Engineer: The target is a protein tyrosine phosphatase from Pseudomonadota, possibly a single domain of it.

Target sequence: MGNICRSPTAQGVFSTLLEQEGLTDLIEVDSAGTHAYHVGEPPDPRAQETASRHGVDLSMQRARRARSEDFMAFDYIVAMDQDNYHHLSAICPEGLEEKIHLLMDYAPEFRTREVPDPYYGGGSGFERVFDMVEAAAAGLLQEIKRKHL

Starting minibinder, 66 residues: PPPGYLRRVREEGLRPLRLKFMEIEEEELLAQVAAAEEAAAEAGEETEELEDLYFLAPPVRRRRAQ

Here is the predicted structure of the unmutated complex.
């Protein structure tokens, strides 16, 4: 929901992987959402607590709105679920559609293409989101290395 | 980016590869377009900037009378 749960978790996990592999000078990672009323908010406390138990610090992130410049400025645009993917594809400038990726395609072992939105659920949903995001972020990084290293 | 791009970032000082995780919904995109239209009208900016934002979330036409 609005860059406070799933996408901050993905950013935090991916950043941690970049640090662990010494790649922070090669790859930059960011996240953004679509709910204006969340802009400037830190990640959901439940997402922060879950990530912290796994050694990932989300506390300095602040929710930001997606911008039209993102399609040109970023090499990879990664959607959290199929609705996100559909909306991004529908508004993507002609010829840039190949930049749009679906996060869970990089963790096919979960047999789902979607990271569930835990915002309205109980606390255990955040742990499942973290596990899915961690696996998919690792797979995505390996694919980026395979293609571009 | 092409094969070898990451190596070239270090060796040639190219910009890093950039990746963004996004949660985007149609309702928010339409709100961004509406806000940009309002801001541009107050500033007297040209319609072409609004068209660039419309590209992201073009309005649905509702008045197809039948």
């Amino acid at each position: 929901m609005g860059n406070i749960c799933r996408s901050p978790t993905a950013q935090g996990v991916f950043s941690t992987l970049l640090e662990q592999e010494g790649l922070t000078d090669l790859i930059e990672v960011d996240s953004a959402g679509t709910h204006a009323y969340h802009v400037g908010e830190p990640p959901d406390p439940r997402a922060q607590e879950t990530a912290s138990r796994h050694g990932v610090d989300l506390s300095m992130q602040r929710a930001r709105r997606a911008r039209s410049e993102d399609f040109m400025a970023f090499d990879y645009i990664v959607a959290m679920d199929q609705d996100n993917y559909h909306h991004l594809s529908a508004i993507c400038p002609e010829g840039l559609e190949e930049k749009i990726h679906l996060l869970m395609d990089y963790a096919p072992e979960f047999r789902t293409r979607e990271v569930p939105d835990p915002y309205y659920g109980g606390g255990s949903g955040f742990e499942r989101v973290f596990d899915m995001v961690e696996a998919a972020a690792a797979g995505l990084l390996q694919e980026i290395k395979r293609k571009h290293l | 980016p092409p094969p070898g791009y990451l190596r070239r970032v270090r060796e040639e000082g190219l910009r890093p590869l950039r990746l963004k995780f996004m949660e985007i919904e149609e309702e928010e995109l339409l709100a961004q377009v509406a806000a940009a239209e309002e801001a541009a009208a107050e500033a007297g900016e040209e319609t072409e900037e609004l068209e660039d934002l419309y590209f992201l979330a073009p309005p649905v036409r509702r008045r197809r009378a039948q």

Where does it sit?

Analyst: Binder residues 17 to 23 form a strand between the target strands carrying E28 to A32 and Y76 to V78. The binder's first helix lies near target L26 and H148, and its later helices near H35 and H87. All structures and effects on binding here come from computation, not experiment.

Engineer: Would P to Q at positions 1 and 3, with P to L at position 16, make a stronger or weaker candidate?

Analyst: Weaker, by prediction, so the parent stays. Binder P1 rests on target D75 and H148, P16 on L26 and E28, and P3 only grazes the target. The variant cannot be placed reliably; losing proline's rigidity may matter.

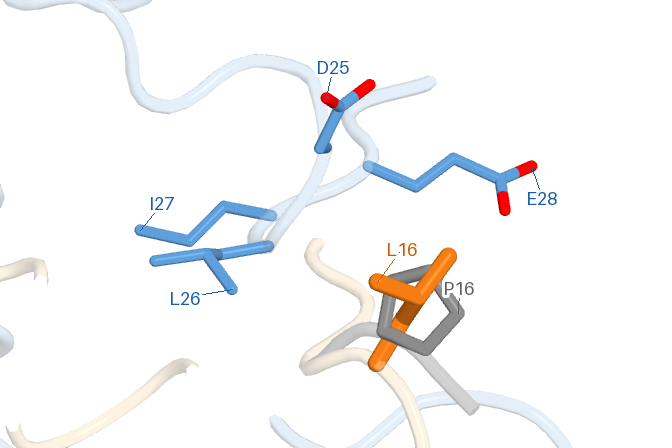
P to L at position 16 near target L26 and E28, with the old side chain gray, the new orange and the target blue. Throughout, dashed lines are the polar contacts of just the one model drawn; the description keeps to bonds found in a majority of the models.

Engineer: Compared with the parent, does L to I at position 19 with Q to L at position 32 improve binding?

Analyst: No, predicted binding is on a par, and neither is kept. Binder I19 retains leucine's hydrophobic contacts with target F14, Y76, V78 and L140, adding V29. Binder L32 trades a hydrogen bond to target A66's backbone for packing against R67 and I91.

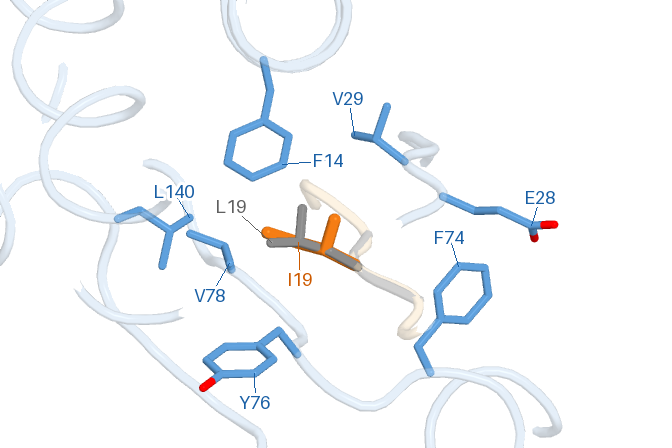
L to I at position 19, with target F14, V29, Y76 and V78.

Engineer: Should R to Y at position 15 with E to A at position 23 be avoided?

Analyst: Yes, predicted binding drops, and the pose is uncertain. Binder R15 forms a salt bridge with target D75, while E23 forms one with R6 and hydrogen-bonds to S7. Neither replacement is charged, which plausibly costs both pairings.

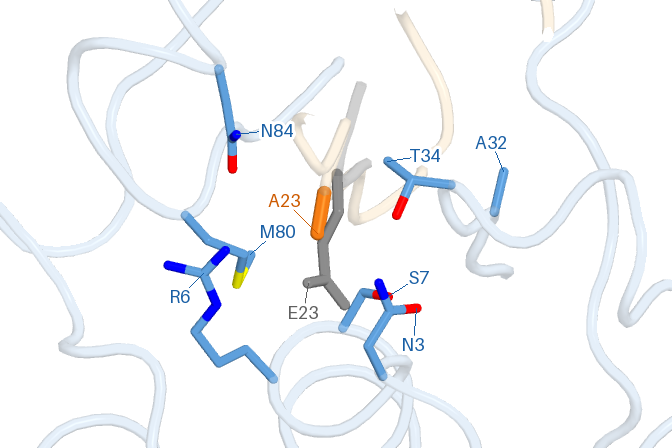
E to A at position 23, with target R6, S7 and M80.

Engineer: How do L to M at position 19, Q to L at position 32 and E to A at position 51 alter the interaction?

Analyst: They leave it about the same in the model, and the parent stands. Flexible binder M19 gives up target V78 but reaches I27, V29 and I144. Binder L32 just brushes target I91, and position 51 makes no lasting contact.

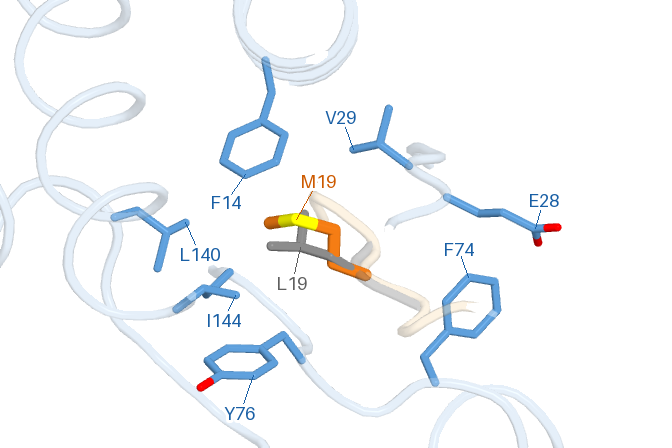
L to M at position 19, with target F14, V29 and I144.

Engineer: Is P to Y at position 1 with E to Q at position 23 stronger or weaker?

Analyst: Predicted to be much weaker, with no dependable pose. Glutamine keeps binder E23's size but lacks its charge for target R6, and tyrosine replaces the proline against target H148. Either could be responsible.

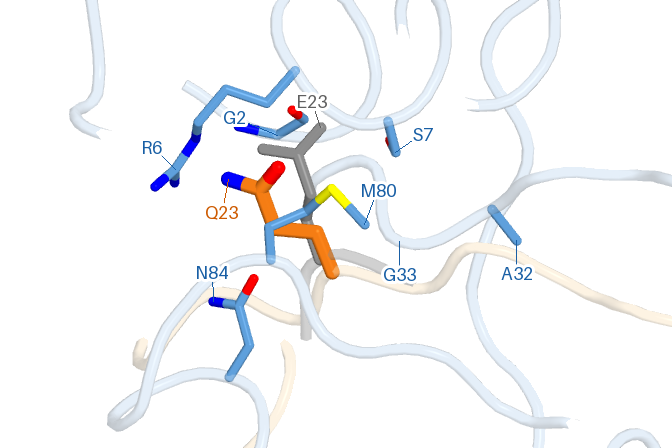
E to Q at position 23, with target R6 and S7.

Engineer: Does G to L at position 4 with E to Y at position 23 improve on the parent?

Analyst: No, computed binding is comparable, so the parent remains. Binder L4 keeps the backbone hydrogen bond to target H148. Binder Y23 loses the salt bridge and the bonds to target S7, yet hydrogen-bonds to R6 and packs against G2 and M80. A negative charge there seems dispensable.

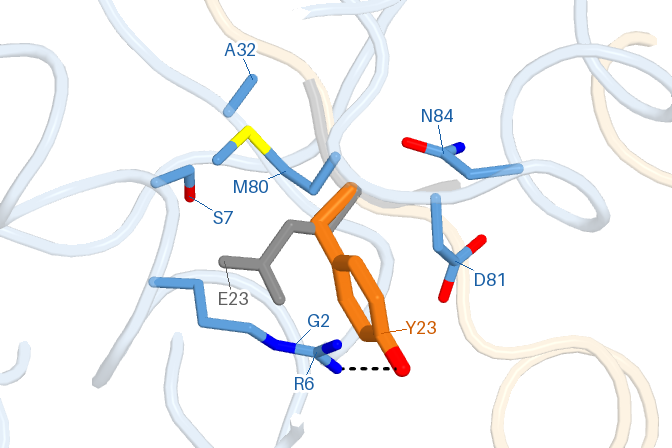
E to Y at position 23, with target G2, R6 and M80.

Engineer: Should I avoid R to Q at position 18, L to E at position 19 and E to V at position 23?

Analyst: Together, yes: predicted binding falls sharply, and no clear pose emerges. Binder R18 and E23 can no longer form salt bridges with target E28 and R6. Position 19 would also put a charge among target F14, V78 and L140, which is usually costly.

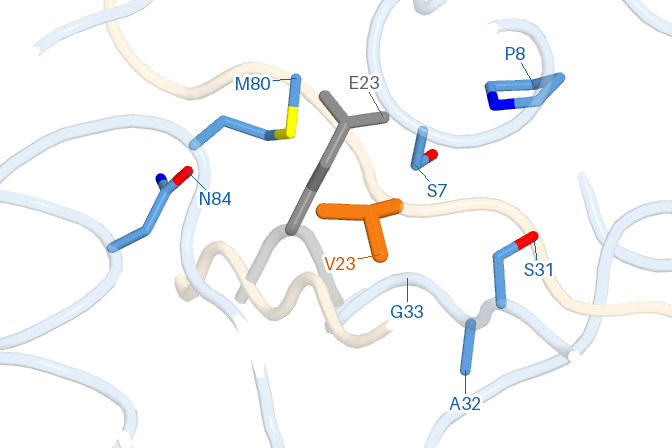
E to V at position 23, with target S7, A32 and M80.

Engineer: What is the effect of R to F at position 15, K to M at position 20 and E to R at position 23?

Analyst: The modelled interaction is diminished, and its geometry is unclear. Binder R15 pairs with target D75, and K20 with D30 and D70. Both charges disappear, and the new arginine may be repelled by target R6.

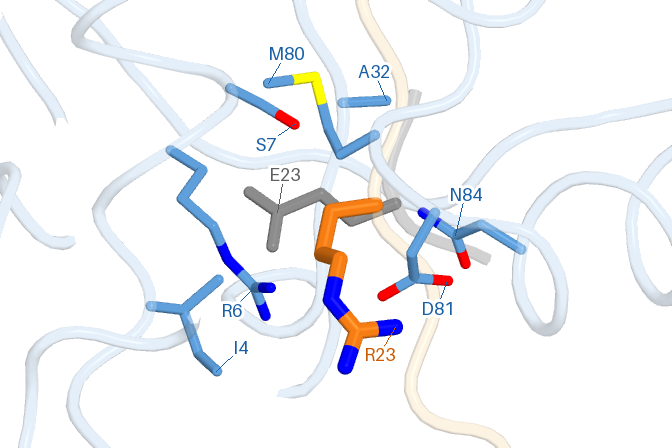
E to R at position 23, with target R6, S7 and D81.

Engineer: Would R to Y at position 7, K to R at position 20 and F to Y at position 55 be stronger or weaker?

Analyst: Far weaker, the prediction says, with no settled pose. Binder R7 and F55 only skim the target, whereas K20 fits against target D30, A32, D70 and F74. Arginine preserves the charge, but its broader tip may not fit; the contacts cannot decide this.

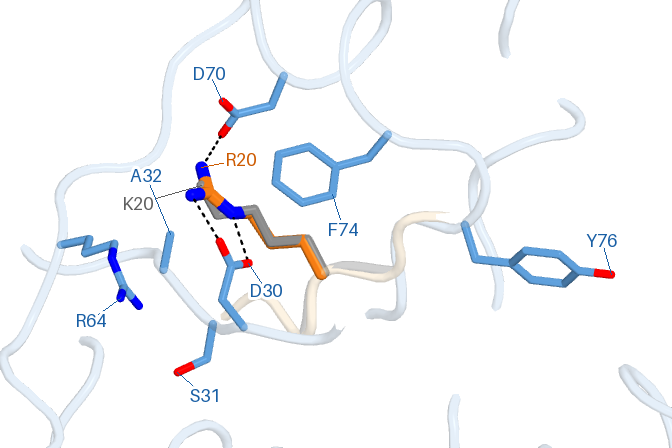
K to R at position 20, with target D30, D70 and F74.

Engineer: Do L to M at position 19, I to F at position 24 and E to A at position 51 improve binding?

Analyst: Yes, predicted binding improves, and this becomes the parent. Binder F24, just past the strand, keeps packing against target T34, H87 and L88 and adds A66 and N84, though the backbone hydrogen bonds there go. Binder M19 again reaches target I144, and A51 stays clear. Those two mutations appeared in a neutral design, so the larger ring is the likeliest contributor, though it is not isolated.

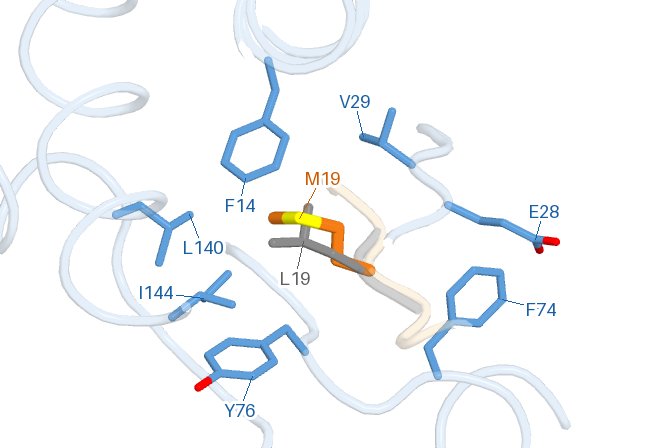
L to M at position 19, with target V29, L140 and I144.

Engineer: Should R to I at position 10, P to K at position 16 and E to K at position 49 be avoided?

Analyst: Yes, computed binding drops steeply, leaving no trustworthy pose. Binder R10 pairs with target D25, P16 lies against L26 to E28, and E49 pairs with R65. Removing one charge and reversing another probably breaks both salt bridges.

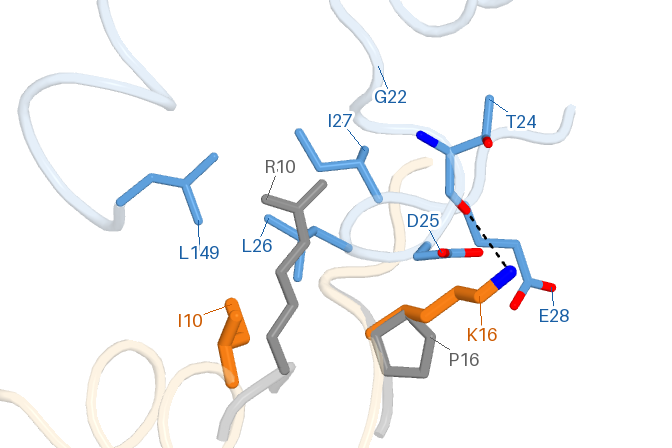
P to K at position 16 and R to I at position 10, with target D25, L26 and E28.

Engineer: How do R to I at position 7, P to D at position 16 and E to D at position 25 change the interaction?

Analyst: It is greatly diminished in the prediction, and the placement is doubtful. Binder R7 hydrogen-bonds to target L149's backbone, which an isoleucine side chain cannot do. Binder D16 would bring a negative charge near target E28, while position 25 remains acidic near target D117. Any of these may contribute.

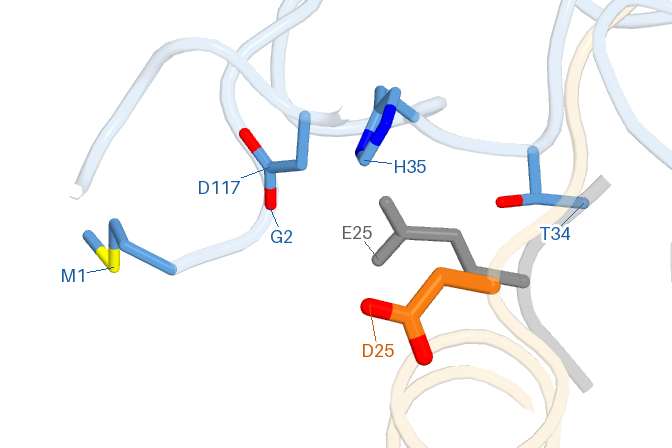
E to D at position 25, with target T34, H35 and D117.

Engineer: Stronger or weaker with R to K at position 18, M to F at position 19 and E to Y at position 23?

Analyst: Weaker, as modelled. Binder K18 keeps its backbone bonds but loses the salt bridge to target E28 and the hydrogen bond to A73. Binder F19 loses target V29, and Y23 again swaps its salt bridge with R6 for a hydrogen bond. That tyrosine was tolerated earlier, so suspicion leans toward positions 18 and 19.

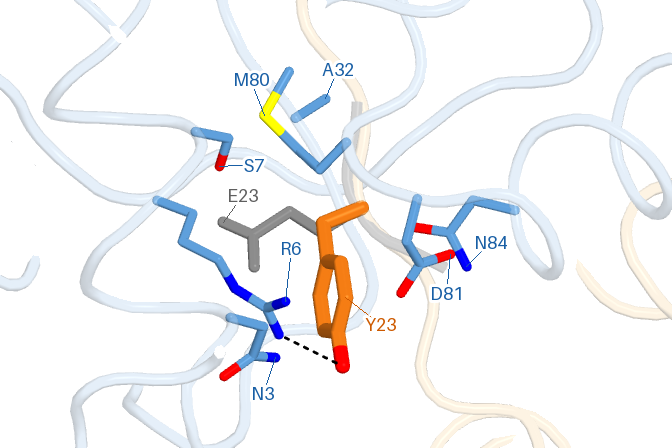
E to Y at position 23, with target N3, R6 and N84.

Engineer: Does L to W at position 17 with E to T at position 26 bind better than the parent?

Analyst: No, predicted binding declines heavily, with no convincing pose. Binder L17 nestles among target I27, D75, Y76 and H148, where tryptophan may be too bulky. Binder E26 has only a glancing contact with target H87.

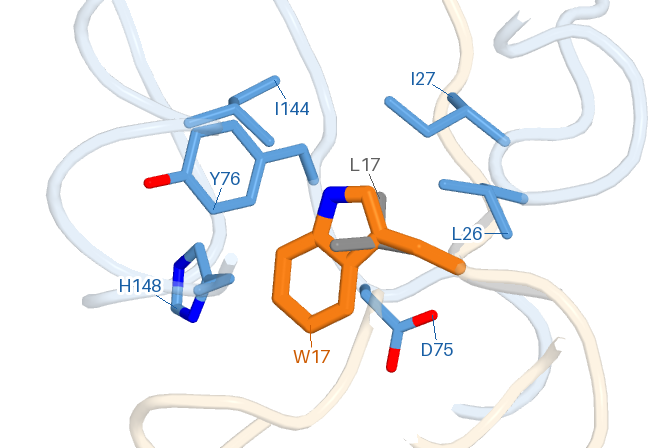
L to W at position 17, with target I27, Y76 and H148.

Engineer: Should I avoid L to Y at position 6, R to K at position 15 and E to R at position 49?

Analyst: Yes, expected binding plunges, and the pose is unresolved. Binder L6 sits among target L26, I27, H148 and L149, perhaps too snugly for tyrosine. Binder K15 might still pair with target D75, but R49 would face the like charge of target R65.

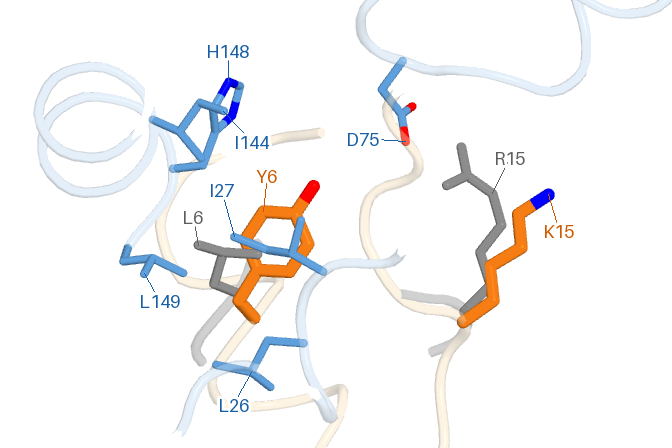
L to Y at position 6 and R to K at position 15, with target L26, D75 and H148.

Engineer: What do R to Q at position 7 and Q to S at position 32 do to the interaction?

Analyst: They leave it essentially unaltered in the model, and neither is carried forward. Binder Q7 lets go of target L149, suggesting that contact is optional. Binder S32 still hydrogen-bonds to target T34's backbone and now to A36's.

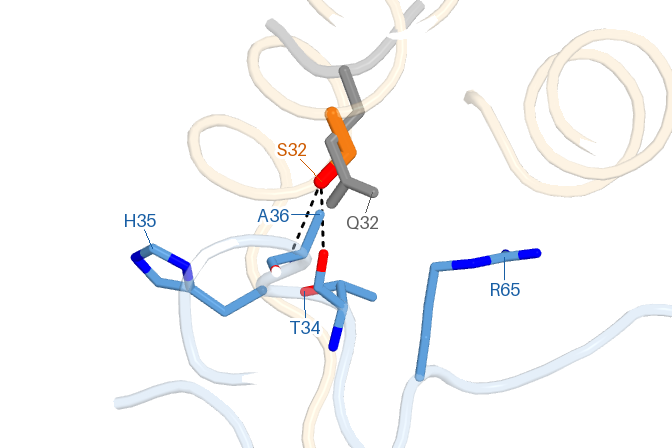
Q to S at position 32, with target T34 and A36.

Engineer: Would E to I at position 46 with P to G at position 58 be stronger or weaker?

Analyst: Stronger, by prediction, and both enter the parent. Neither new residue steadily touches the target, and binder P58's contact with target H87 is lost. Elsewhere, binder F55 packs against target I91, and binder D52 loses both a salt bridge with R67 and its unfavorable proximity to E69. The helix may resettle, but the contacts offer no direct explanation.

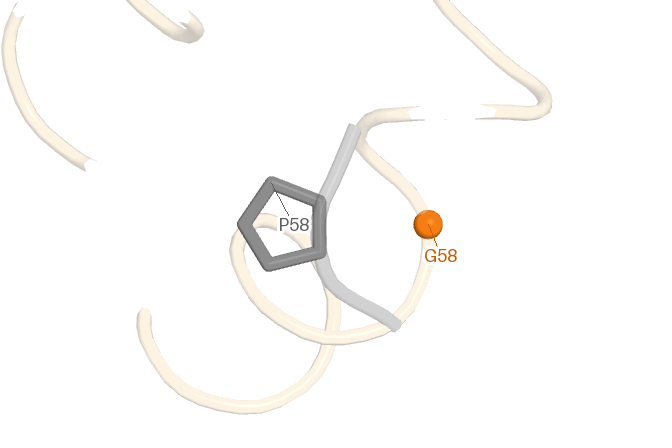
P to G at position 58, with the old binder laid onto the new pose and no target residue close enough to draw.

Engineer: Do L to V at position 14, Q to L at position 32 and R to L at position 61 improve binding?

Analyst: Yes, predicted binding improves, making this the parent. Binder L32 packs against target T34 and R65 without glutamine's hydrogen bond, and binder E23 regains a backbone bond to T34. Positions 14 and 61 have no stable contact. Leucine at position 32 also appeared in neutral designs, so the cause remains unclear.

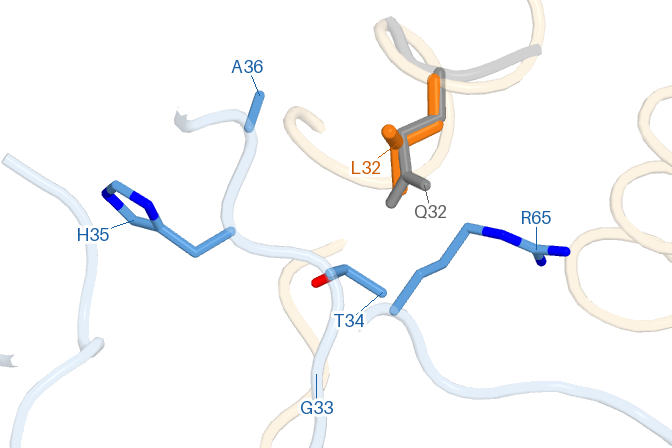
Q to L at position 32, with target T34 and R65.

Engineer: Should L to E at position 17 with E to A at position 23 be avoided?

Analyst: Yes, predicted binding drops a long way, with no reliable pose. Binder E17 would put a charge beside target I27 and acidic D75, and A23 cannot reproduce glutamate's side-chain bonds to target R6 and S7.

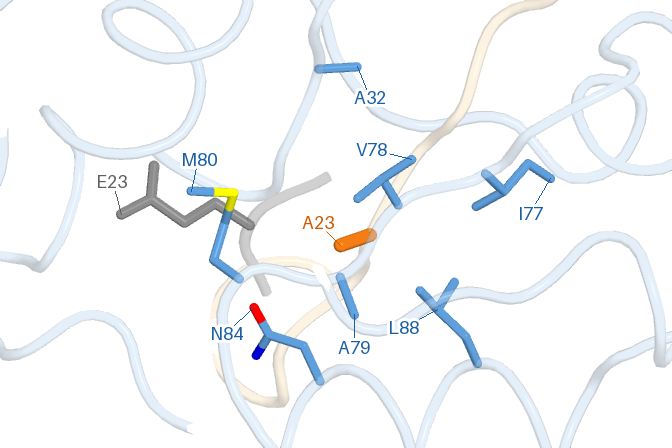
E to A at position 23, with the variant laid onto the earlier design's pose near target A32, M80 and N84.

Engineer: Which design is best overall?

Analyst: The current parent, predicted to bind far better than the start, with a confidently modelled interface. It carries the new binder residues V14, M19, F24, L32, I46, A51, G58 and L61.

Final sequence: PPPGYLRRVREEGVRPLRMKFMEFEEEELLALVAAAEEAAAEAGEITEELADLYFLAGPVLRRRAQ

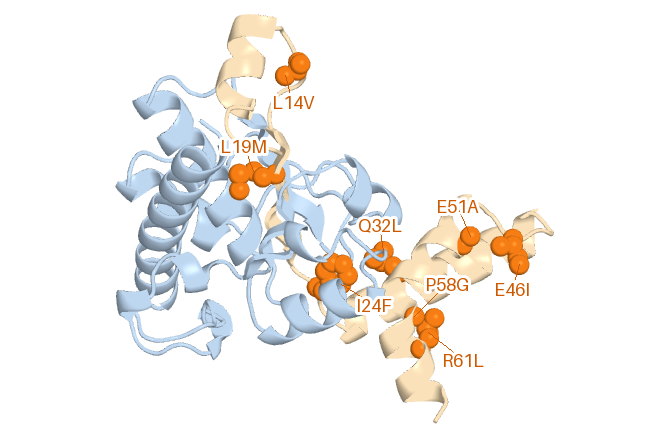
The final complex, target pale blue and binder pale orange, with side chains that differ from the start as orange spheres.

Engineer: What does this target want from a binder?

Analyst: The predictions favor a strand at binder positions 17 to 23, hydrogen-bonded through its backbone to target strands on both sides. Its hydrophobic contacts come from leucine at 17, methionine or a similar aliphatic residue at 19, and F21 and M22, which are never varied here. Phenylalanine suits position 24, against target H87 and L88, and leucine suits position 6, beside L26 and H148.

They also favor keeping the charge pairs: binder R10 with target D25, R15 with D75, R18 with E28, K20 with D30 and D70, and E49 with R65. Position 23 suits glutamate facing target R6, though tyrosine is tolerated in one design. Positions 7 and 32 appear more forgiving.

The predictions disfavor charges at 17 or 19, bulky rings at 6 or 17, positive residues at 23 or 49, and replacing the prolines at 1 and 16. Because every design combines mutations, each of these preferences is an inference.